Interviewer: The target is an NmrA-like domain-containing protein: MVNLATRTLHALGGWDTQVTVTSPADIGRLTTAIYLHQPRIVNEVVFVAGETTSYRQLAETVERVTQQTFSKAVHTLPALLDQLRTDPDNAMLRYRAAFARGDGVWWPMGDTWNARHHLPTQDIAGWLQAAR

The starting minibinder is: MLYGPVKVRVISSDDDDDDDDEVVVEDPLGKIIGRLVRIDPKRLKFEFLDPNVPEVEIDIISNR

Structure prediction before any mutation:
């Protein structure tokens, strides 16, 4: 979806497709909070998410905050499925196709552990500023 | 890099050893993207499977 090093943006499905994004710092911080939580959370799956947006909004935010122009690519579901027909075990293609289905891969923030525990997350702008 | 939404799984050991619980993070498709590792009694480190993603170190005493 976003690669700062190569200045590339990948929309999976279309520009209005929704996606939930999570920064690496939040993954580390929230995973630790879950591990240390009392009473212990074991043998369960805990949902964590940073921010839900569209790929269009994501691209606009990235270019605004960085003041850089990014290469943009759209990976439509029909094109991804055609590529998978000839390369069905390709993990990147399977990942992208899963994100491109329907209205995207996103969770209501209220269903996340971090929101239920009132733990803040780094938004896209904050992640970009920290990466500078 | 940014990740999508993630699932955190704390896995209890079934072994009779004194193994610590295993903590892994999965993408929405169930692919493991990283794990939590204890550096010492006071510090944890989250390691991403992608070596180009910097690890995140957490001090247990100051974790909020």
């Amino acid at each position: 979806m976003v690669n700062l090093a190569t200045r590339t943006l990948h929309a999976l499905g279309g520009w209005d497709t929704q996606v939930t994004v999570t920064s690496p710092a939040d993954i580390g911080r929230l995973t630790t909070a879950i591990y240390l939580h009392q009473p212990r959370i074991v043998n369960e799956v805990v949902f964590v998410a940073g921010e839900t947006t569209s790929y269009r909004q994501l691209a606009e935010t990235v270019e605004r905050v960085t003041q850089q122009t990014f290469s943009k690519a759209v990976h439509t579901l029909p094109a991804l499925l055609d590529q998978l027909r000839t390369d069905p075990d390709n993990a990147m293609l399977r990942y992208r196709a899963a994100f491109a289905r329907g209205d995207g891969v996103w969770w209501p923030m209220g269903d996340t552990w971090n929101a239920r525990h009132h733990l803040p997350t780094q938004d896209i702008a904050g992640w970009l500023q920290a990466a500078r | 890099m940014l990740y999508g939404p993630v699932k955190v799984r704390v896995i209890s050991s079934d072994d009779d050893d004194d193994d610590d619980d295993e903590v892994v993070v999965e993408d929405p498709l169930g692919k493991i993207i990283g794990r939590l590792v204890r550096i010492d009694p006071k510090r944890l480190k989250f390691e991403f499977l992608d070596p180009n993603v910097p690890e995140v170190e957490i001090d247990i005493i100051s974790n909020r």

Designer: Every structure here is predicted, and every binding outcome is inferred from those models rather than measured.

Interviewer: What does changing the binder's valine 6 to isoleucine do?

Designer: Predicted binding is about the same, so the start remains the baseline. Both residues touch the target's Ile27 and Val48 and pair with the Val48 backbone. Isoleucine's extra carbon also reaches Thr22, to no evident benefit.

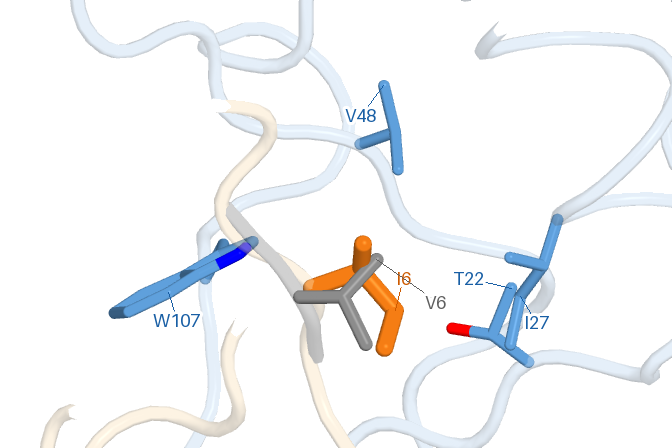
Valine 6 to isoleucine, with the old side chain gray, the new one orange, and target residues including Thr22, Ile27 and Val48 blue. These views use one predicted model apiece and draw its polar contacts as dashes; a bond that most other predictions lack is treated as absent in the text.

Interviewer: And proline 5 to leucine?

Designer: It is predicted to improve binding and becomes the baseline. This loop residue keeps the target's Thr20 and Trp107, trades Val105 for Phe47, and gains a backbone hydrogen bond with Thr20. Leucine offers a longer nonpolar side chain and the amide hydrogen that proline lacks, and either may help.

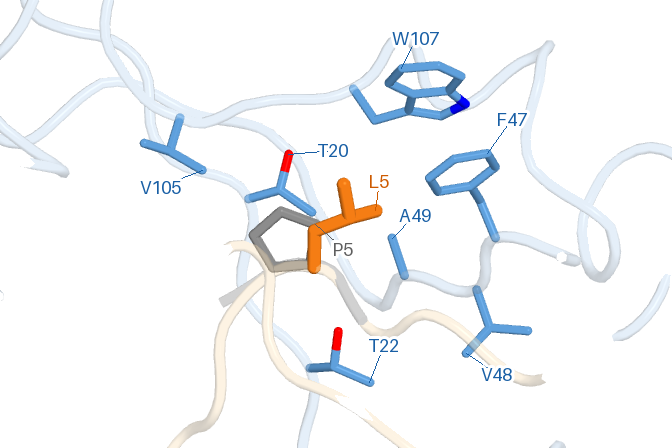
Proline 5 to leucine, beside target Thr20, Phe47 and Trp107.

Interviewer: What about isoleucine 58 to phenylalanine?

Designer: That underperforms in silico, so isoleucine stays. The ring adds the target's Arg29 to contacts with Gly28 and Thr32, but the binder's Val56, on the same strand, loses Gly28. The bulk may disturb the fit against this helix.

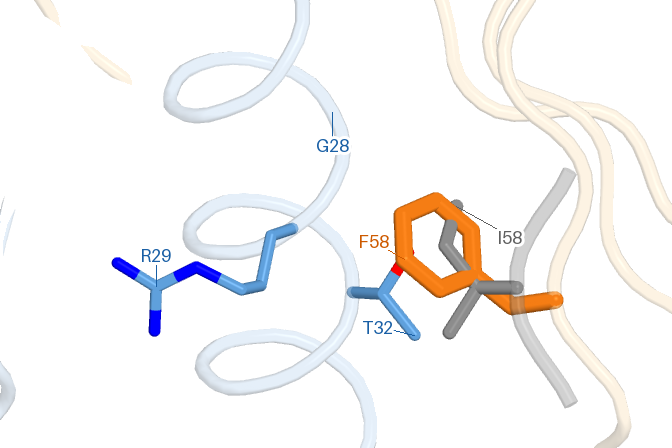
Isoleucine 58 to phenylalanine, with target Gly28, Arg29 and Thr32.

Interviewer: How does serine 12 to alanine fare?

Designer: It outperforms the baseline in silico and is kept. This loop residue still touches the target's Val42 and bonds to Asn43 through its backbone, losing only the hydroxyl's bond to Asn43. The contacts don't explain the gain.

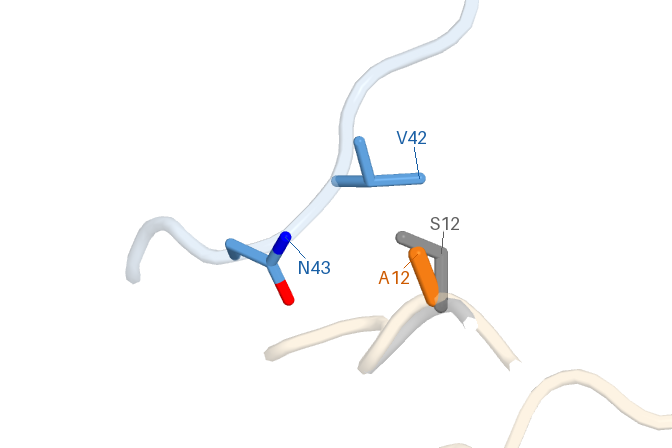
Serine 12 to alanine, near target Val42 and Asn43.

Interviewer: The next step combines aspartate 18 to proline, aspartate 21 to asparagine, valine 24 to isoleucine and asparagine 63 to phenylalanine. What happens?

Designer: Together they are predicted to improve binding, and all four carry forward. Near the binder's tail, Asn63 only grazes a target helix, whereas Phe63 lies against its Arg29, Thr32, Ala33 and Leu36. The backbone hydrogen bond from binder position 18 moves from the target's Tyr35 to Arg40, position 21 loses its salt bridge to Arg40, and position 24 makes no lasting contact either way. The ring's packing plausibly helps, but this step cannot assign credit.

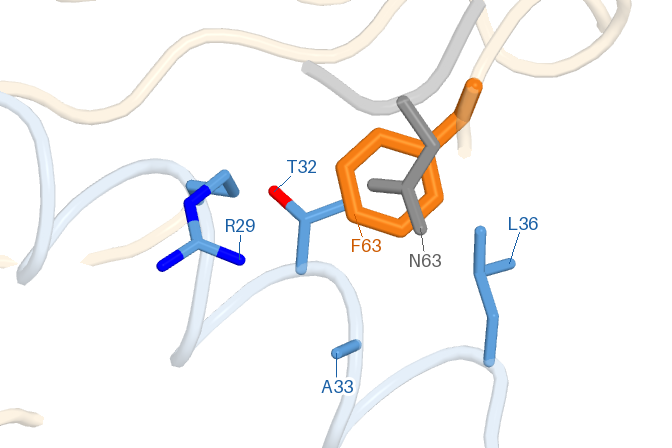
Asparagine 63 to phenylalanine, with target Arg29, Thr32, Ala33 and Leu36.

Interviewer: And leucine 29 to glutamate?

Designer: This replacement is predicted to impair binding and is dropped. Leucine reaches from a loop to the target's Tyr95, Ala98 and Phe99. Glutamate holds none of them, and the binder's neighbouring Pro28 loses its contacts too. A charge probably suits this hydrophobic patch poorly.

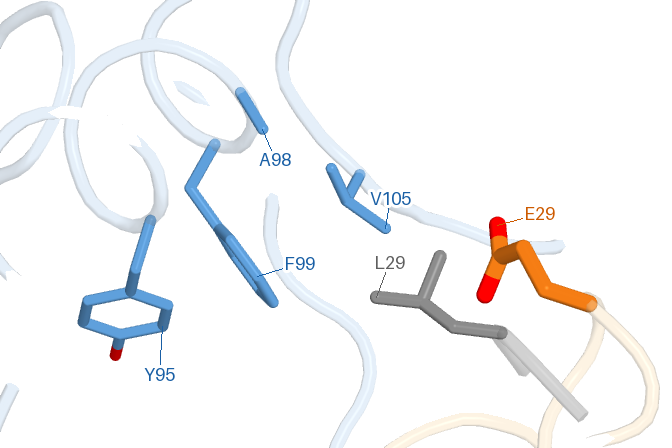
Leucine 29 to glutamate, with target Tyr95, Ala98 and Phe99.

Interviewer: What of arginine 9 to threonine, isoleucine 11 to tryptophan, valine 25 to tyrosine and phenylalanine 63 to tryptophan?

Designer: The set underperforms badly in silico, so the baseline stands. Trp63 keeps only the target's Leu36, and the binder's Leu44 and Phe46 lose contacts along the same helix. Positions 9 and 25 keep their partners, while Trp11 settles against the target's Asn43. The larger rings may dislodge the sheet, though no single one can be blamed.

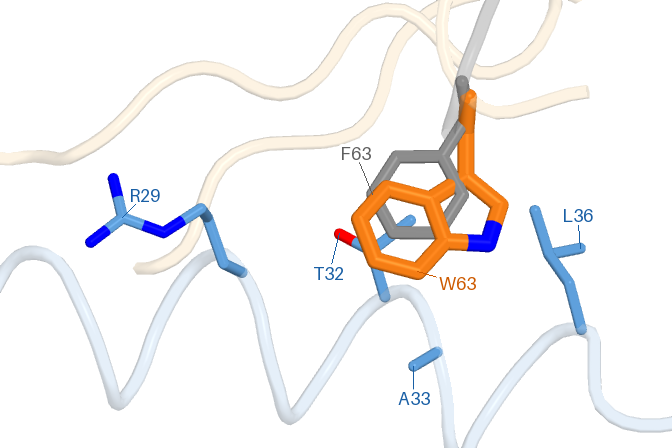
Phenylalanine 63 to tryptophan, with target Arg29, Thr32, Ala33 and Leu36.

Interviewer: What if leucine 5 goes back to proline?

Designer: That is predicted to impair binding sharply, and leucine stays. Proline retains the target's Thr20, Val105 and Trp107 but gives up Phe47 and Trp106, suggesting that leucine's reach into this aromatic cluster matters.

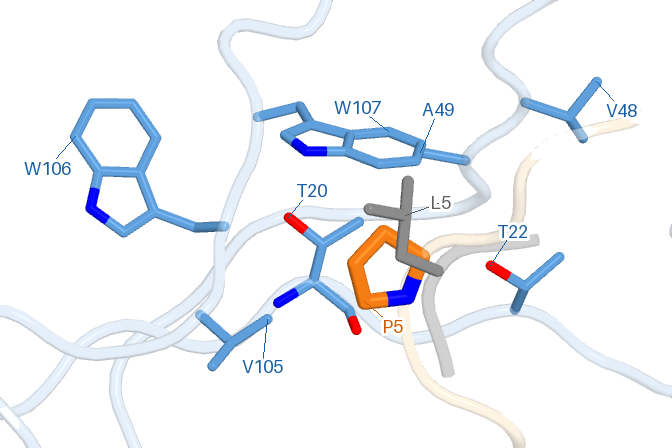
Leucine 5 to proline, beside target Thr20, Val105, Trp106 and Trp107.

Interviewer: And valine 56 to isoleucine?

Designer: It ties in silico and isn't adopted. Valine rests on the target's Gly28, while isoleucine merely brushes Pro24, Ala25 and Gly28. The added size brings no firmer packing.

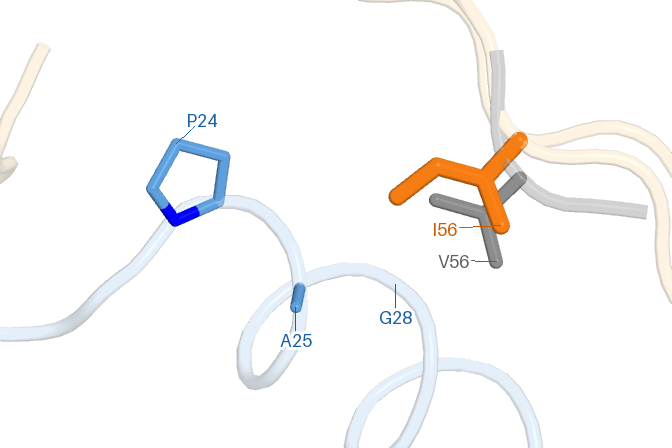
Valine 56 to isoleucine, near target Pro24, Ala25 and Gly28.

Interviewer: How about aspartate 19 to methionine?

Designer: Predicted binding hardly moves, so aspartate remains. The loop exchanges a salt bridge with the target's Arg40 for packing against Tyr35 and Leu36, keeping its backbone bond to Tyr35. Gain and loss may cancel.

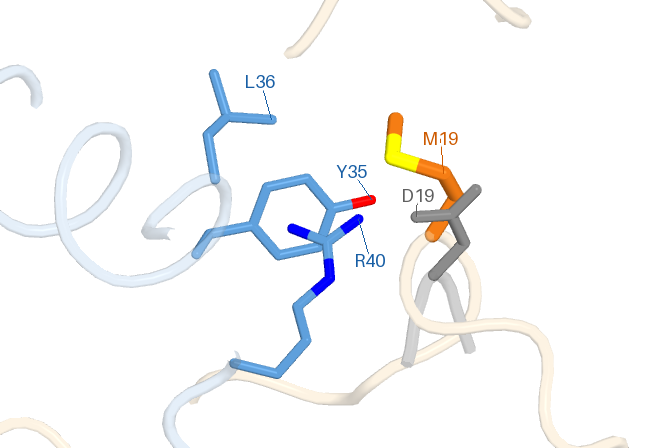
Aspartate 19 to methionine, with target Tyr35, Leu36 and Arg40.

Interviewer: What comes of tyrosine 3 to leucine, leucine 5 to proline, proline 28 to phenylalanine and phenylalanine 63 to asparagine?

Designer: In silico the combination underperforms, and it is discarded. Position 3 loses the target's Pro24, position 5 loses Phe47 and Trp106, and position 63 lets go of its helix. The binder's Val6 also loses its backbone pairing. Phe28 adds the target's Tyr95 and Ala98, but the new contacts apparently don't compensate.

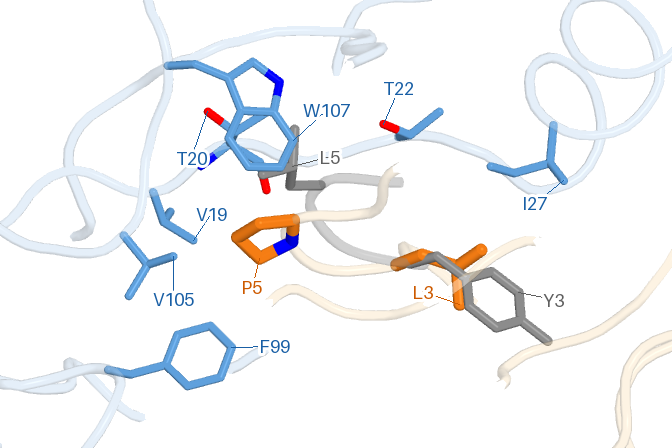
Leucine 5 to proline and tyrosine 3 to leucine, with target Thr20, Thr22, Ile27 and Trp107.

Interviewer: And alanine 12 to tyrosine?

Designer: The two are level in silico, so alanine stays. Tyrosine reaches the target's Tyr35, Arg40 and Val42, but the binder's Val10 loses its backbone bonds to the target's Asn43 and Glu44. The new packing seems to come at the cost of strand pairing.

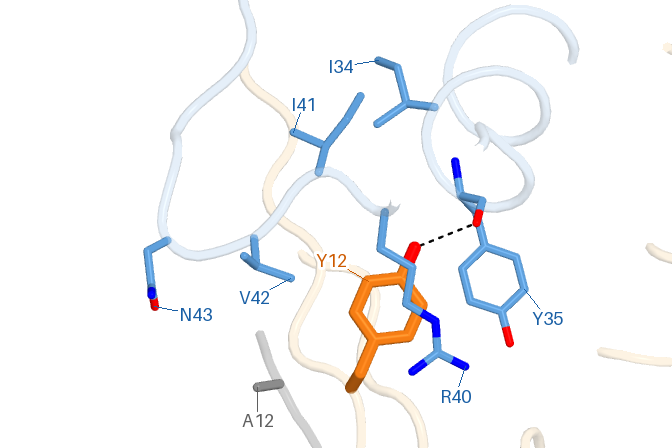
Alanine 12 to tyrosine, with target Tyr35, Arg40, Val42 and Asn43.

Interviewer: Take leucine 5 to glutamate, valine 8 to leucine, arginine 38 to tyrosine and phenylalanine 63 to tyrosine. How does that step do?

Designer: It is predicted to impair binding severely, and nothing is kept. Glu5 holds only the target's Thr20 and Trp107, perhaps because its charge is unwelcome among nonpolar side chains. Leu8 trades the target's Val48 for Thr31, Tyr38 loses the hydrogen bond to target Tyr35, and Tyr63 misses target Arg29. Their effects can't be separated.

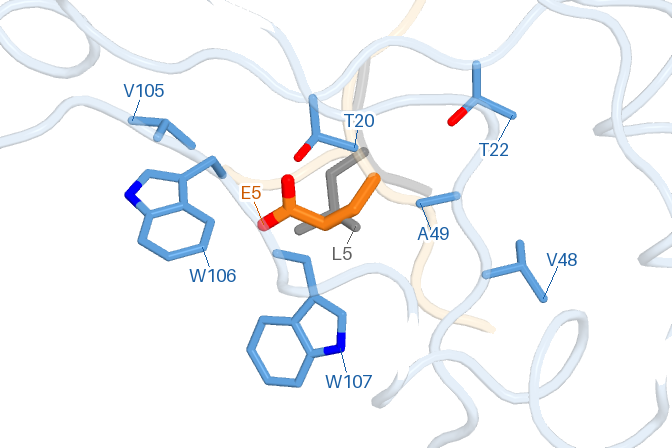
Leucine 5 to glutamate, beside target Thr20, Val105, Trp106 and Trp107.

Interviewer: What about leucine 44 to proline?

Designer: Proline underperforms in silico and is set aside. It keeps the target's Tyr35 but loses Thr32, and the binder's Val53 and Val56 lose their contacts as well. Proline fits poorly in strands, so it may distort the sheet.

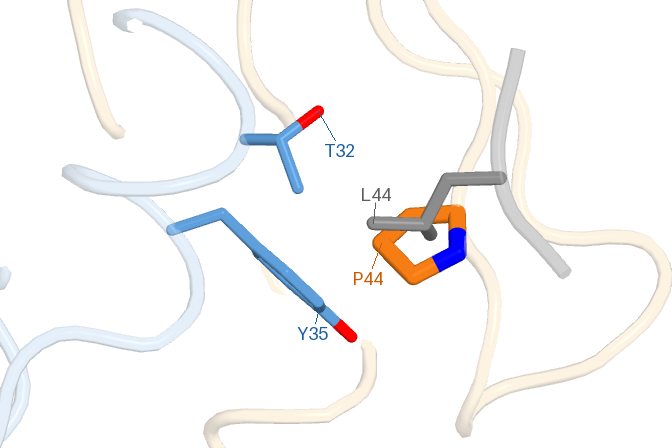
Leucine 44 to proline, with target Thr32 and Tyr35.

Interviewer: And arginine 9 to lysine, leucine 36 to glutamate, isoleucine 60 to valine and phenylalanine 63 to leucine?

Designer: They underperform by a wide margin in silico, leaving the baseline unchanged. Lys9 still meets the target's Val45, but the binder's Glu36 loses target Thr31 and Tyr35. Val60 no longer reaches the target's Leu36, the only partner Leu63 retains. Added charge and smaller side chains probably erode the hydrophobic cover over this helix.

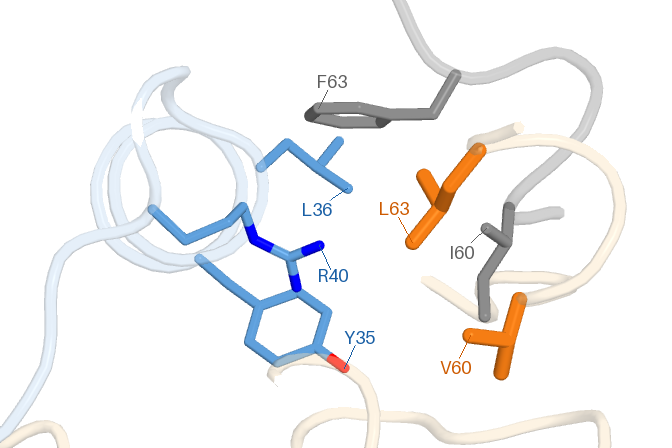
Phenylalanine 63 to leucine and isoleucine 60 to valine, with the old binder overlaid on the new pose near target Tyr35, Leu36 and Arg40.

Interviewer: How about valine 10 to leucine, leucine 29 to arginine, leucine 36 to tyrosine and phenylalanine 48 to tyrosine?

Designer: These replacements are predicted to impair binding greatly and are dropped. Leu10 keeps its backbone pairing while trading the target's Val42 for Ile34. Arg29 largely leaves the patch around target Tyr95, Tyr36 loses target Tyr35, and Tyr48 loses target Pro24 and only skims Ile27. Greater polarity at hydrophobic sites is a plausible shared cause.

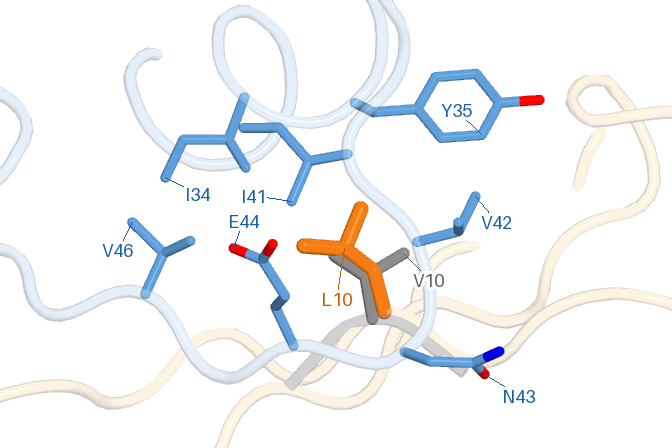
Valine 10 to leucine, with target Ile34, Ile41, Val42, Asn43 and Glu44.

Interviewer: Which design is best overall?

Designer: The one carrying Leu5, Ala12, Pro18, Asn21, Ile24 and Phe63, which far outperforms the start in silico and has a confidently predicted interface: MLYGLVKVRVIASDDDDPDDNEVIVEDPLGKIIGRLVRIDPKRLKFEFLDPNVPEVEIDIISFR

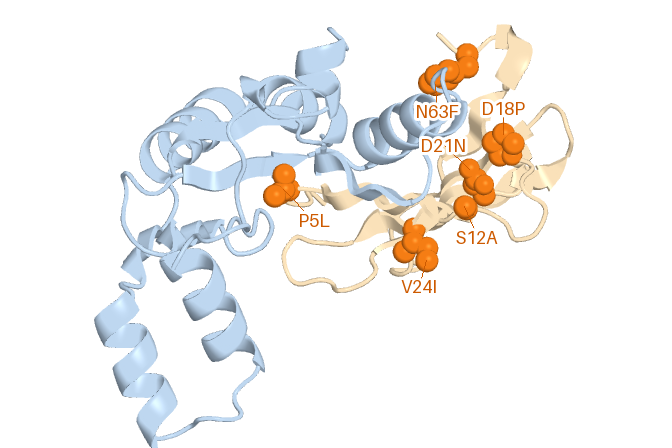
The final complex, with the target pale blue, the binder pale orange and side chains that differ from the start as orange spheres.

Interviewer: So what does this target want from a binder?

Designer: The predictions favor backbone pairing flanked by hydrophobic packing. The binder's Val6, Val8 and Val10 pair with the target strand running from Asn43 to Val48. Leucine at binder position 5, reaching the target's Phe47 and Trp106, has the clearest support. Position 29 favors leucine over a charged residue, and alanine suffices at 12.

The binder's Leu36, Leu44, Phe46, Phe48, Ile58, Ile60 and Phe63 cover the target's helical stretch from Pro24 to Leu36 with nonpolar side chains. Phenylalanine makes the broadest contact at 63, though it only ever changes alongside other positions.

The predictions argue against charge on these hydrophobic surfaces, proline at 5 or 44, and phenylalanine at 58. Extra bulk at 6, 12 or 56 brings no predicted gain, so weigh each new contact against those it displaces.